A nanobody against a Gemmiger sugar-binding domain

A phenylalanine lies on a beta strand of a sugar-binding domain-containing protein from Gemmiger, offering its ring to anything that settles on the sheet. Around it are a tyrosine, a leucine, a proline and several polar residues. This patch is the site for a 112-residue nanobody, and our target sequence may be just one domain of the full protein. Every structure and outcome here comes from computation, and none from experiment.

The target: MKRTDFSVDWLFAACAPDTELLPWNAQFTPVDLPHDWQIRHADDLYRDGTLFYRKYFFVTDVPGTRRMLWFGGAYMDTTVFVNGTEVGQWKYGYTSFWFDITDALHEGQNEVLVRCNLRHPNSRWYSGAGLYRNVELWEAPTST

The starting nanobody: EVQLVESGGGLVQAGGSLRLSCVASGITDPLFFMAWYRQPPGNERDWVATIMPSSEYYADSVKGRFTVSRDNAKNTLYLQMNSLEPEDTATYYCWDLQRHIWGQGTLVTVSS

Backbone model:
């Protein structure tokens, strides 16, 4: 199992709460992970929103290699898309998780898009927003 | 707003070299996330190369012959193309991955 850091060269956009589809005019800015959207004045600490993280990445030998994306943590209601195909959802904000992305990949340039739905009922305490921990790409030969 | 204009295309013989430029106007931030694509006559656009802050990637068909680079002081993306082959004949486009903006294209013709 080869593990590669996958935490740099992301793009980030914050959208209105309950956004399901990435708006065509979303304004992305460069970020590296870990990233925390809630790092402003106390008045901003409890903002609701839909967070989008995008990363372009590159793979070879798609038929011969299984690939997984491992997330150290995301807050919250996280959905992951690879090349437009939903590969998984993770609703919890406090544990690591991973998804097998093998069947969604093609040779060369690929795209991962992560949607985090951020809601703060009753101004509860919170320790991060979005992809607040590292991400890794895991690779192994296709044989089981 | 932001506009991308490619230049440097032309007619070249097989084995030759060209350097393409893509100049951005109307930007306030550097060109950190950029790519080159090409569209051969009668075909779809194919990915050629991508440059990001930490890395560069190339399609297998151009690896070792093409080099992507940028000059942030000039807001310019480059594609150095060496050892050109007739199969490299295409219209070349730059694409801003951050802003989702395409350039207008520059034609490269490689004769045998």
């Amino acid at each position: 199992m080869k593990r590669t850091d996958f935490s740099v060269d992301w793009l980030f956009a914050a959208c209105a709460p309950d956004t399901e589809l990435l708006p065509w005019n979303a304004q992305f800015t460069p970020v590296d992970l870990p990233h925390d959207w809630q790092i402003r004045h106390a008045d901003d600490l409890y903002r609701d929103g839909t967070l989008f993280y995008r990363k372009y990445f590159f793979v070879t030998d798609v038929p011969g290699t299984r690939r997984m994306l491992w997330f150290g943590g995301a807050y919250m209601d996280t959905t992951v898309f690879v090349n437009g195909t939903e590969v998984g959802q993770w609703k919890y904000g406090y544990t690591s998780f991973w998804f097998d992305i093998t069947d969604a990949l093609h040779e060369g340039q690929n795209e991962v898009l992560v949607r985090c739905n951020l809601r703060h009922p009753n101004s509860r305490w919170y320790s991060g927003a979005g992809l607040y921990r590292n991400v890794e790409l895991w690779e192994a030969p296709t044989s089981t | 707003e932001v506009q991308l204009v490619e230049s440097g295309g032309g007619l070249v013989q097989a084995g030759g070299s060209l350097r393409l430029s893509c100049v951005a106007s109307g930007i306030t931030d550097p060109l950190f996330f950029m790519a080159w694509y090409r569209q051969p006559p009668g075909n779809e656009r194919d990915w050629v190369a991508t440059i990001m802050p930490s890395s560069e990637y190339y399609a297998d068909s151009v690896k070792g012959r093409f080099t992507v680079s940028r000059d942030n002081a000039k807001n310019t993306l480059y594609l150095q193309m060496n050892s050109l082959e007739p199969e490299d004949t295409a219209t070349y486009y730059c694409w801003d991955l951050q802003r989702h903006i395409w350039g207008q294209g520059t034609l490269v013709t490689v004769s045998s």

Residues are numbered sequentially along each chain, without an antibody numbering scheme. The phenylalanine is the target's Phe58, and its strand neighbours include Arg54 and Tyr56. Leu11, Pro30 and Gln109 also sit in strands, while Asp9, Phe28, Asp32 and Gly108 lie in loops.

The nanobody meets this surface with all three binding loops (CDR1, CDR2 and CDR3) and with framework residues Tyr37 and Trp47. Each mutant is built on the best design so far, called the working design, and is compared with it.

Mutant 1. Ser54Leu + Tyr57Val changes two CDR2 residues, and predicted affinity falls far below that of the starting design. The binder's Ser54 originally hydrogen-bonds to the target's Asp9 through both side chain and backbone, while its Tyr57 rests against the target's Phe58. Leucine has no hydroxyl to offer, and valine is much smaller than an aromatic ring. The mutant has no reliable modelled placement on the target, and with two simultaneous changes we cannot assign the loss to either.

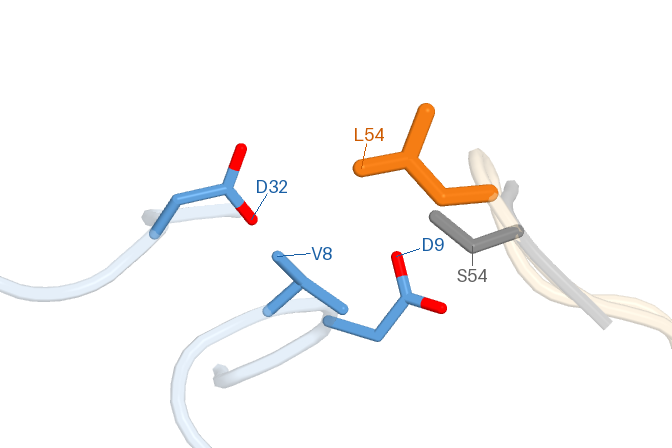
Ser54Leu near the target's Val8, Asp9 and Asp32, with the old side chain in gray, the new one in orange and target residues in blue. These views use one predicted model apiece and draw its polar contacts as dashes; the text counts only contacts that most of the models share.

Mutant 2. With Pro53Arg, also in CDR2, the predicted interface is better than the working design's. Proline simply leans on the target's Asp9, whereas arginine forms a salt bridge with the target's Asp32. The binder's Met52 also gains contact with the target's Tyr56, and its Ser54 gives up the hydrogen bonds to Asp9, so those are apparently dispensable. A long, positive side chain probably suits this acidic corner. Arg53 is carried forward.

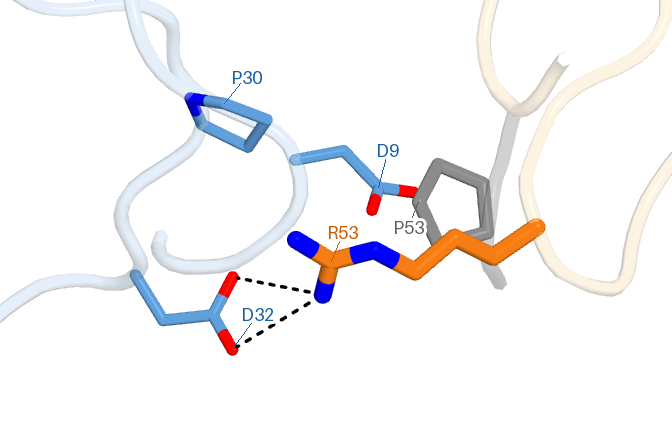
Pro53Arg with the target's Asp9, Pro30 and Asp32.

Mutant 3. Bearing Phe32Leu in CDR1, the binder is expected to hold the target about as strongly as before. The phenylalanine has no stable contact with the target, and the leucine reaches the target's Pro30. That nonpolar contact seems to add little, and the working design keeps Phe32.

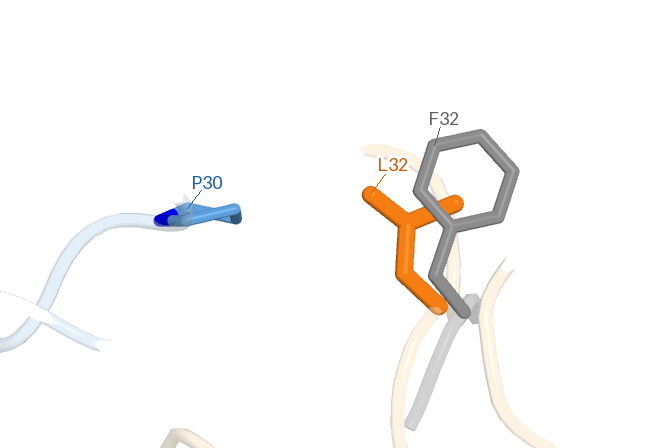
Phe32Leu beside the target's Pro30.

Mutant 4. Ser54Glu, in CDR2, improves computed affinity over the working design. By now the serine has no lasting contact with the target, and the glutamate makes none either. The only contact change is that the binder's Met52 leaves the target's Tyr56, which does not explain the gain. An effect on the loop's shape or charge balance is possible, but that is a guess. Glu54 joins Arg53 in the working design.

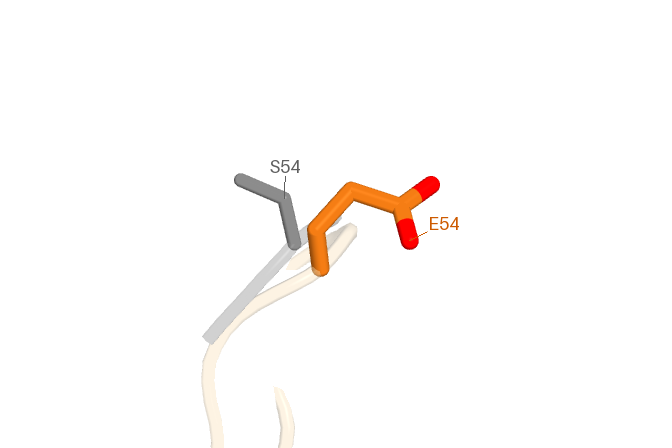
Ser54Glu, with no target residue close enough to be drawn.

Mutant 5. For Gln98Arg, in CDR3, the modelled interface is worse than the working design's. The binder's glutamine lies against the target's Leu11 and Pro30 and hydrogen-bonds to the backbone of its Phe28. Arginine keeps that bond and packs against Phe28 itself, but loses both Leu11 and Pro30. Glutamine's length may be what lets it make the polar contact while covering the nonpolar patch, so Gln98 stays.

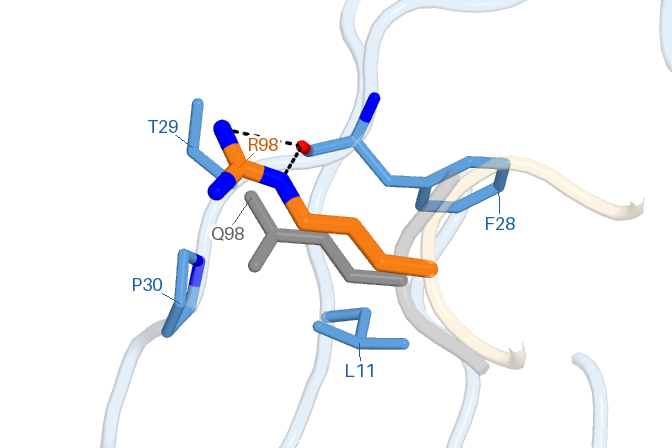
Gln98Arg among the target's Leu11, Phe28, Thr29 and Pro30.

Mutant 6. Carrying Tyr57Ile in CDR2, the binder is predicted to bind far less strongly. Isoleucine still touches the target's Phe58, as tyrosine does. Elsewhere, the binder's Met52 regains the target's Tyr56, while its Trp47 loses a hydrogen bond to the target's Gln109. Merely touching Phe58 seems insufficient: a broad, flat ring may fit there in a way a branched aliphatic group cannot. The tyrosine is retained.

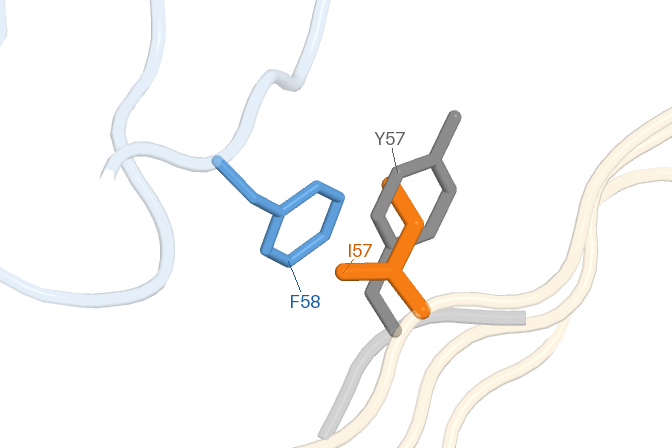
Tyr57Ile against the target's Phe58.

Mutant 7. In silico, Thr50Val in CDR2 has an affinity on par with the working design. Threonine packs against the target's Phe58 and hydrogen-bonds to its Gln109. Valine, similar in shape but without the hydroxyl, keeps only the packing. The binder's Trp47 loses Gln109 and picks up the target's Thr60, its Met52 reaches the target's Tyr56, and its Arg53 trades a salt bridge, by now with the target's Asp9, for a backbone hydrogen bond to that residue. These shifts may offset one another, and Thr50 remains.

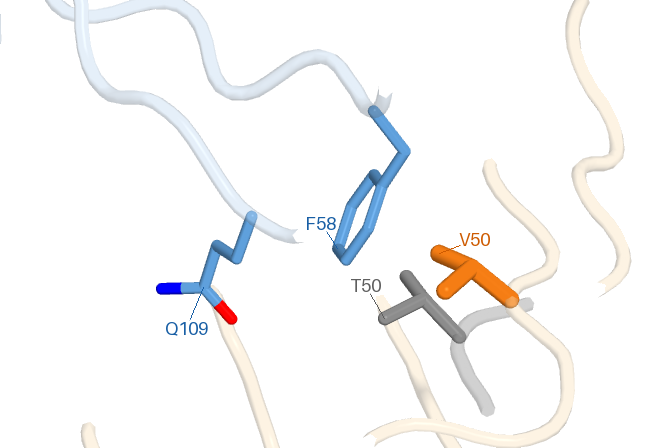
Thr50Val with the target's Phe58 and Gln109.

Mutant 8. Leu97Ile, in CDR3, gives a predicted interface far worse than the working design's. The binder's leucine sits against the target's Tyr56, and with isoleucine no dependable binding pose emerges. The two residues are isomers and similarly hydrophobic, so shape is the likely issue. Isoleucine branches right next to the backbone, which could spoil either the fit against the ring or the conformation of this short loop. Leu97 is kept.

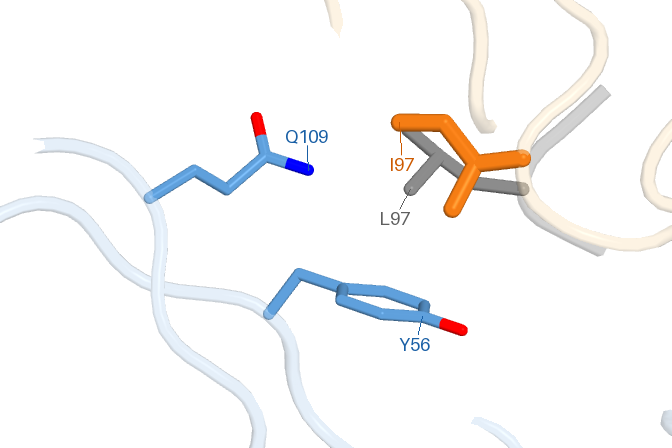
Leu97Ile near the target's Tyr56 and Gln109.

Mutant 9. With Glu56Leu in CDR2, modelled binding strength is essentially unchanged. Neither the binder's glutamate nor the leucine replacing it engages the target consistently. Swapping a charge for a hydrophobic group probably matters little because the side chain has no partner across the interface. The working design keeps Glu56.

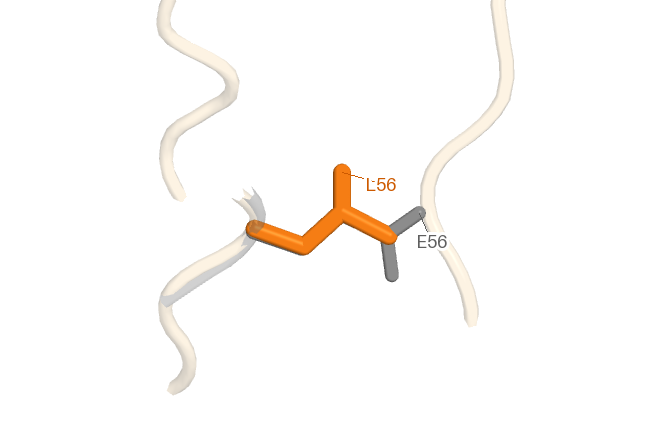
Glu56Leu, which has no target residue near enough to show.

Mutant 10. Phe33Pro, in CDR1, sends computed affinity far below the working design's. The binder's phenylalanine lies across the target's Asp9 and Pro30, and the proline version cannot be placed on the target with confidence. Proline removes most of that contact surface and also constrains the backbone, and either could be responsible. The mutation is dropped.

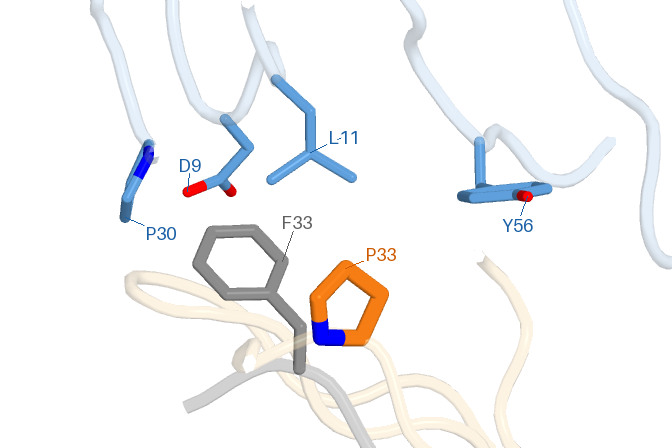
Phe33Pro with the target's Asp9, Leu11, Pro30 and Tyr56.

Mutant 11. For Phe33Leu, at the same CDR1 position, the interface is predicted to be much worse than the working design's. Leucine contacts the target's Tyr56 instead of Asp9 and Pro30. The binder's neighbouring Phe32 takes up contacts with the target's Asp9, Leu11 and Pro30, and its Trp47 loses the hydrogen bond to the target's Gln109. The interface appears to rearrange around the missing ring, and a ring borrowed from next door does not make up for it. Phe33 stays.

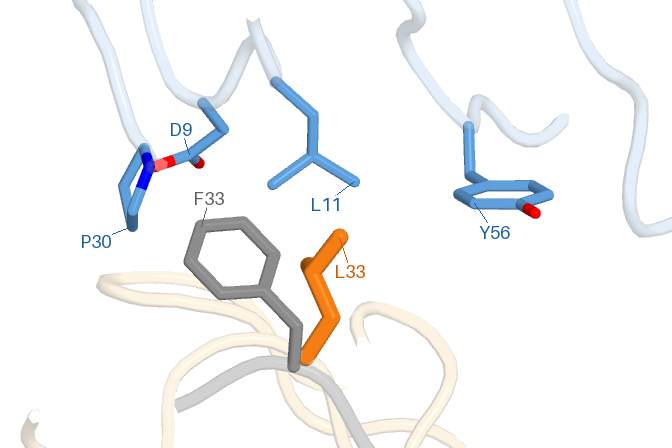
Phe33Leu amid the target's Asp9, Leu11, Pro30 and Tyr56.

Mutant 12. Bearing Phe33Asn, the binder is expected to bind much more weakly. Asparagine could in principle hydrogen-bond to the target's Asp9, but the phenylalanine's packing on Asp9 and Pro30 gives way to no convincing pose at all. A cyclic, an aliphatic and a polar replacement all fare badly, which suggests that this CDR1 position needs the size and flatness of the aromatic ring. The working design is unchanged.

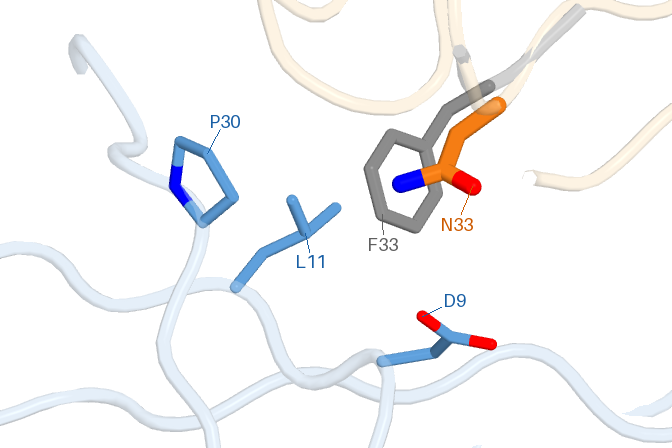
Phe33Asn near the target's Asp9, Leu11 and Pro30.

Mutant 13. Thr50Ser leaves predicted affinity level with the working design. Serine preserves both of threonine's contacts, the packing against the target's Phe58 and the hydrogen bond to its Gln109, though the binder's Met52 loses touch with the target's Asp9. Together with the valine result, this suggests that the CDR2 position can spare either its methyl or its hydroxyl. Thr50 is kept.

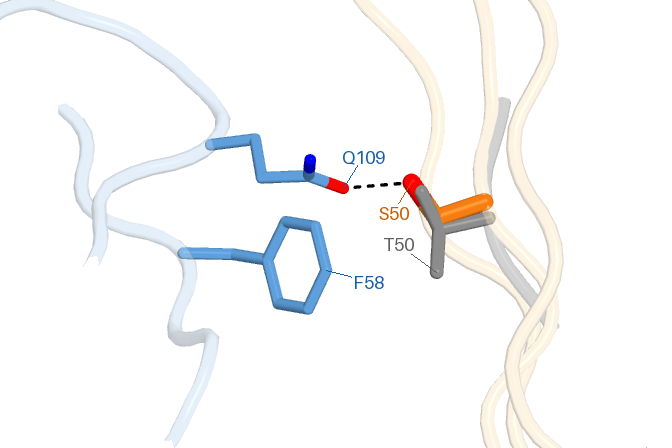
Thr50Ser beside the target's Phe58 and Gln109.

Mutant 14. With Leu97Glu in CDR3, the computed interface is far poorer than the working design's. Leucine's contact with the target's Tyr56 is replaced by an uncertain placement of the whole binder. The target's Arg54 is nearby as a possible partner, but burying a carboxylate where leucine sits is probably costly. Since isoleucine also fares badly, the position seems to call for leucine's shape as well as its nonpolar character, and Leu97 remains.

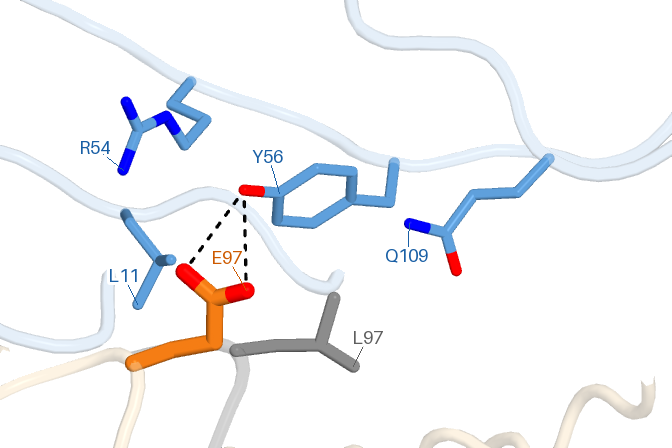
Leu97Glu with the target's Leu11, Arg54, Tyr56 and Gln109.

Mutant 15. Carrying Met52Phe in CDR2, the binder is predicted to grip the target far less tightly. The flexible methionine touches both Asp9 and Phe58 of the target, while the phenylalanine variant yields no trustworthy pose. A rigid ring may be too bulky for the space between them, however appealing another aromatic beside Phe58 looks. The mutation is not adopted.

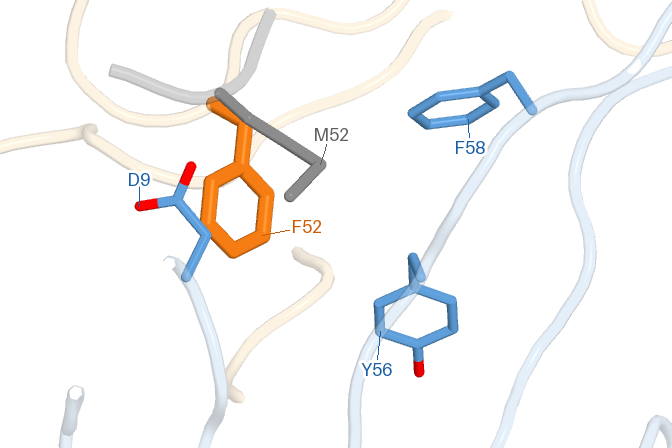
Met52Phe near the target's Asp9, Tyr56 and Phe58.

Mutant 16. Tyr57Leu drops modelled affinity far below the working design's. The CDR2 tyrosine packs against the target's Phe58, and with leucine the complex has no well-defined arrangement. Leucine and isoleucine each do badly here on their own, supporting the idea that the ring matters and hinting that Tyr57Val could account for mutant 1. Tyr57 stays.

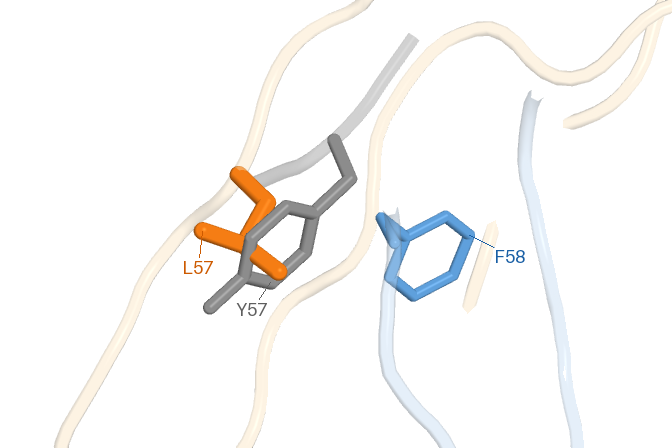
Tyr57Leu next to the target's Phe58.

Mutant 17. For Phe32Leu + Met52Ile, in CDR1 and CDR2 respectively, the predicted interface is better than the working design's. The binder's position 32 has no persistent target contact before or after, and Ile52 touches the same target residues as methionine, Asp9 and Phe58. The contacts therefore do not explain the gain, although a compact, less flexible side chain may fill that space more snugly. Phe32Leu alone is neutral in mutant 3, which points toward Ile52, but that comparison predates Glu54 and Met52Ile is never tested alone. Both mutations are carried forward.

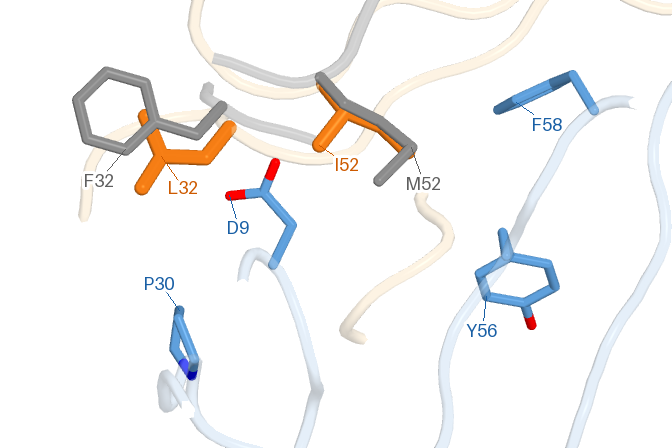
Phe32Leu + Met52Ile with the target's Asp9, Pro30, Tyr56 and Phe58.

Mutant 18. With Ser55Lys in CDR2, the binder's expected binding strength is about the same. Serine has no regular contact with the target, whereas lysine forms a salt bridge with the target's Asp9. The new pairing may add little because the binder's Arg53 already serves that aspartate, or because an exposed lysine must give up water and mobility to make it. Ser55 is retained.

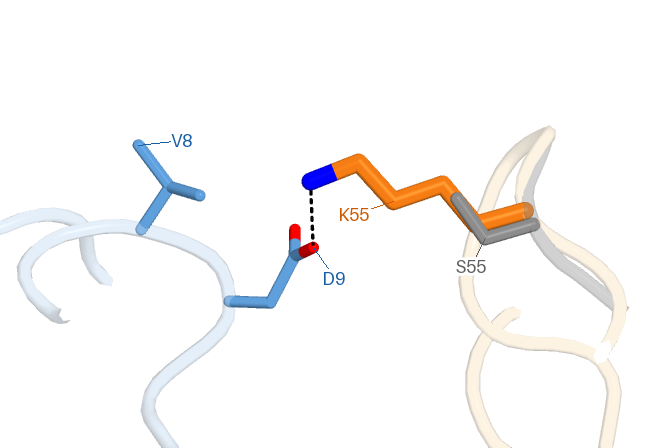
Ser55Lys near the target's Val8 and Asp9.

The best design overall is mutant 17, which differs from the start by Phe32Leu + Met52Ile + Pro53Arg + Ser54Glu. It is predicted to bind far better than the starting nanobody, with a confidently modelled interface.

Its sequence: EVQLVESGGGLVQAGGSLRLSCVASGITDPLLFMAWYRQPPGNERDWVATIIRESEYYADSVKGRFTVSRDNAKNTLYLQMNSLEPEDTATYYCWDLQRHIWGQGTLVTVSS

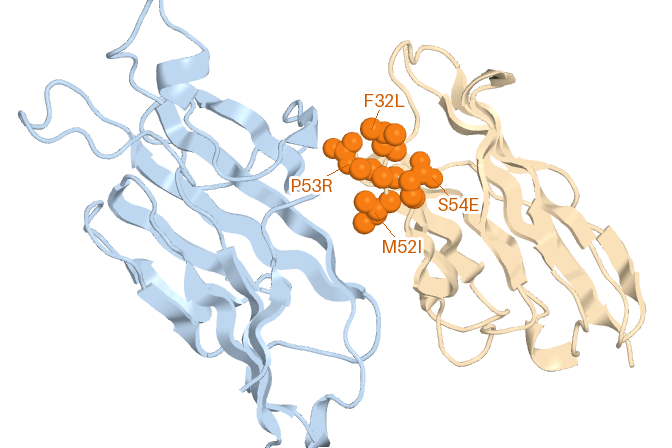
The final complex, with the target in pale blue, the binder in pale orange and the side chains that differ from the start as orange spheres.

So what does this target want from a binder? The predictions favor closely fitted nonpolar packing: an aromatic Phe33 over the target's Asp9, Leu11 and Pro30, an aromatic Tyr57 against its Phe58, and Leu97 against its Tyr56. Between the target's Asp9 and Phe58, they favor an aliphatic residue at binder position 52, with isoleucine, alongside Leu32, in the best design.

Around that core, they favor Arg53 facing the target's acidic loops, where it pairs with Asp9 in the final model, and Gln98 reaching the target's Phe28 backbone while covering Leu11 and Pro30. Glu54 helps for reasons the contacts leave open. The binder's Tyr37 and Trp47 hydrogen-bond to the target's Gln109, Trp47 also covers Phe58 and Gly108, and the binder's His100 hydrogen-bonds to the target's Arg54 and Tyr56, though these three positions are never varied. Binder position 50 accepts threonine, serine or valine, and positions 55 and 56 tolerate the swaps tried.

The predictions argue against trading the binder's rings at 33 or 57 for smaller side chains, putting a bulky ring at 52, placing isoleucine or a negative charge at 97, and lengthening Gln98 to arginine.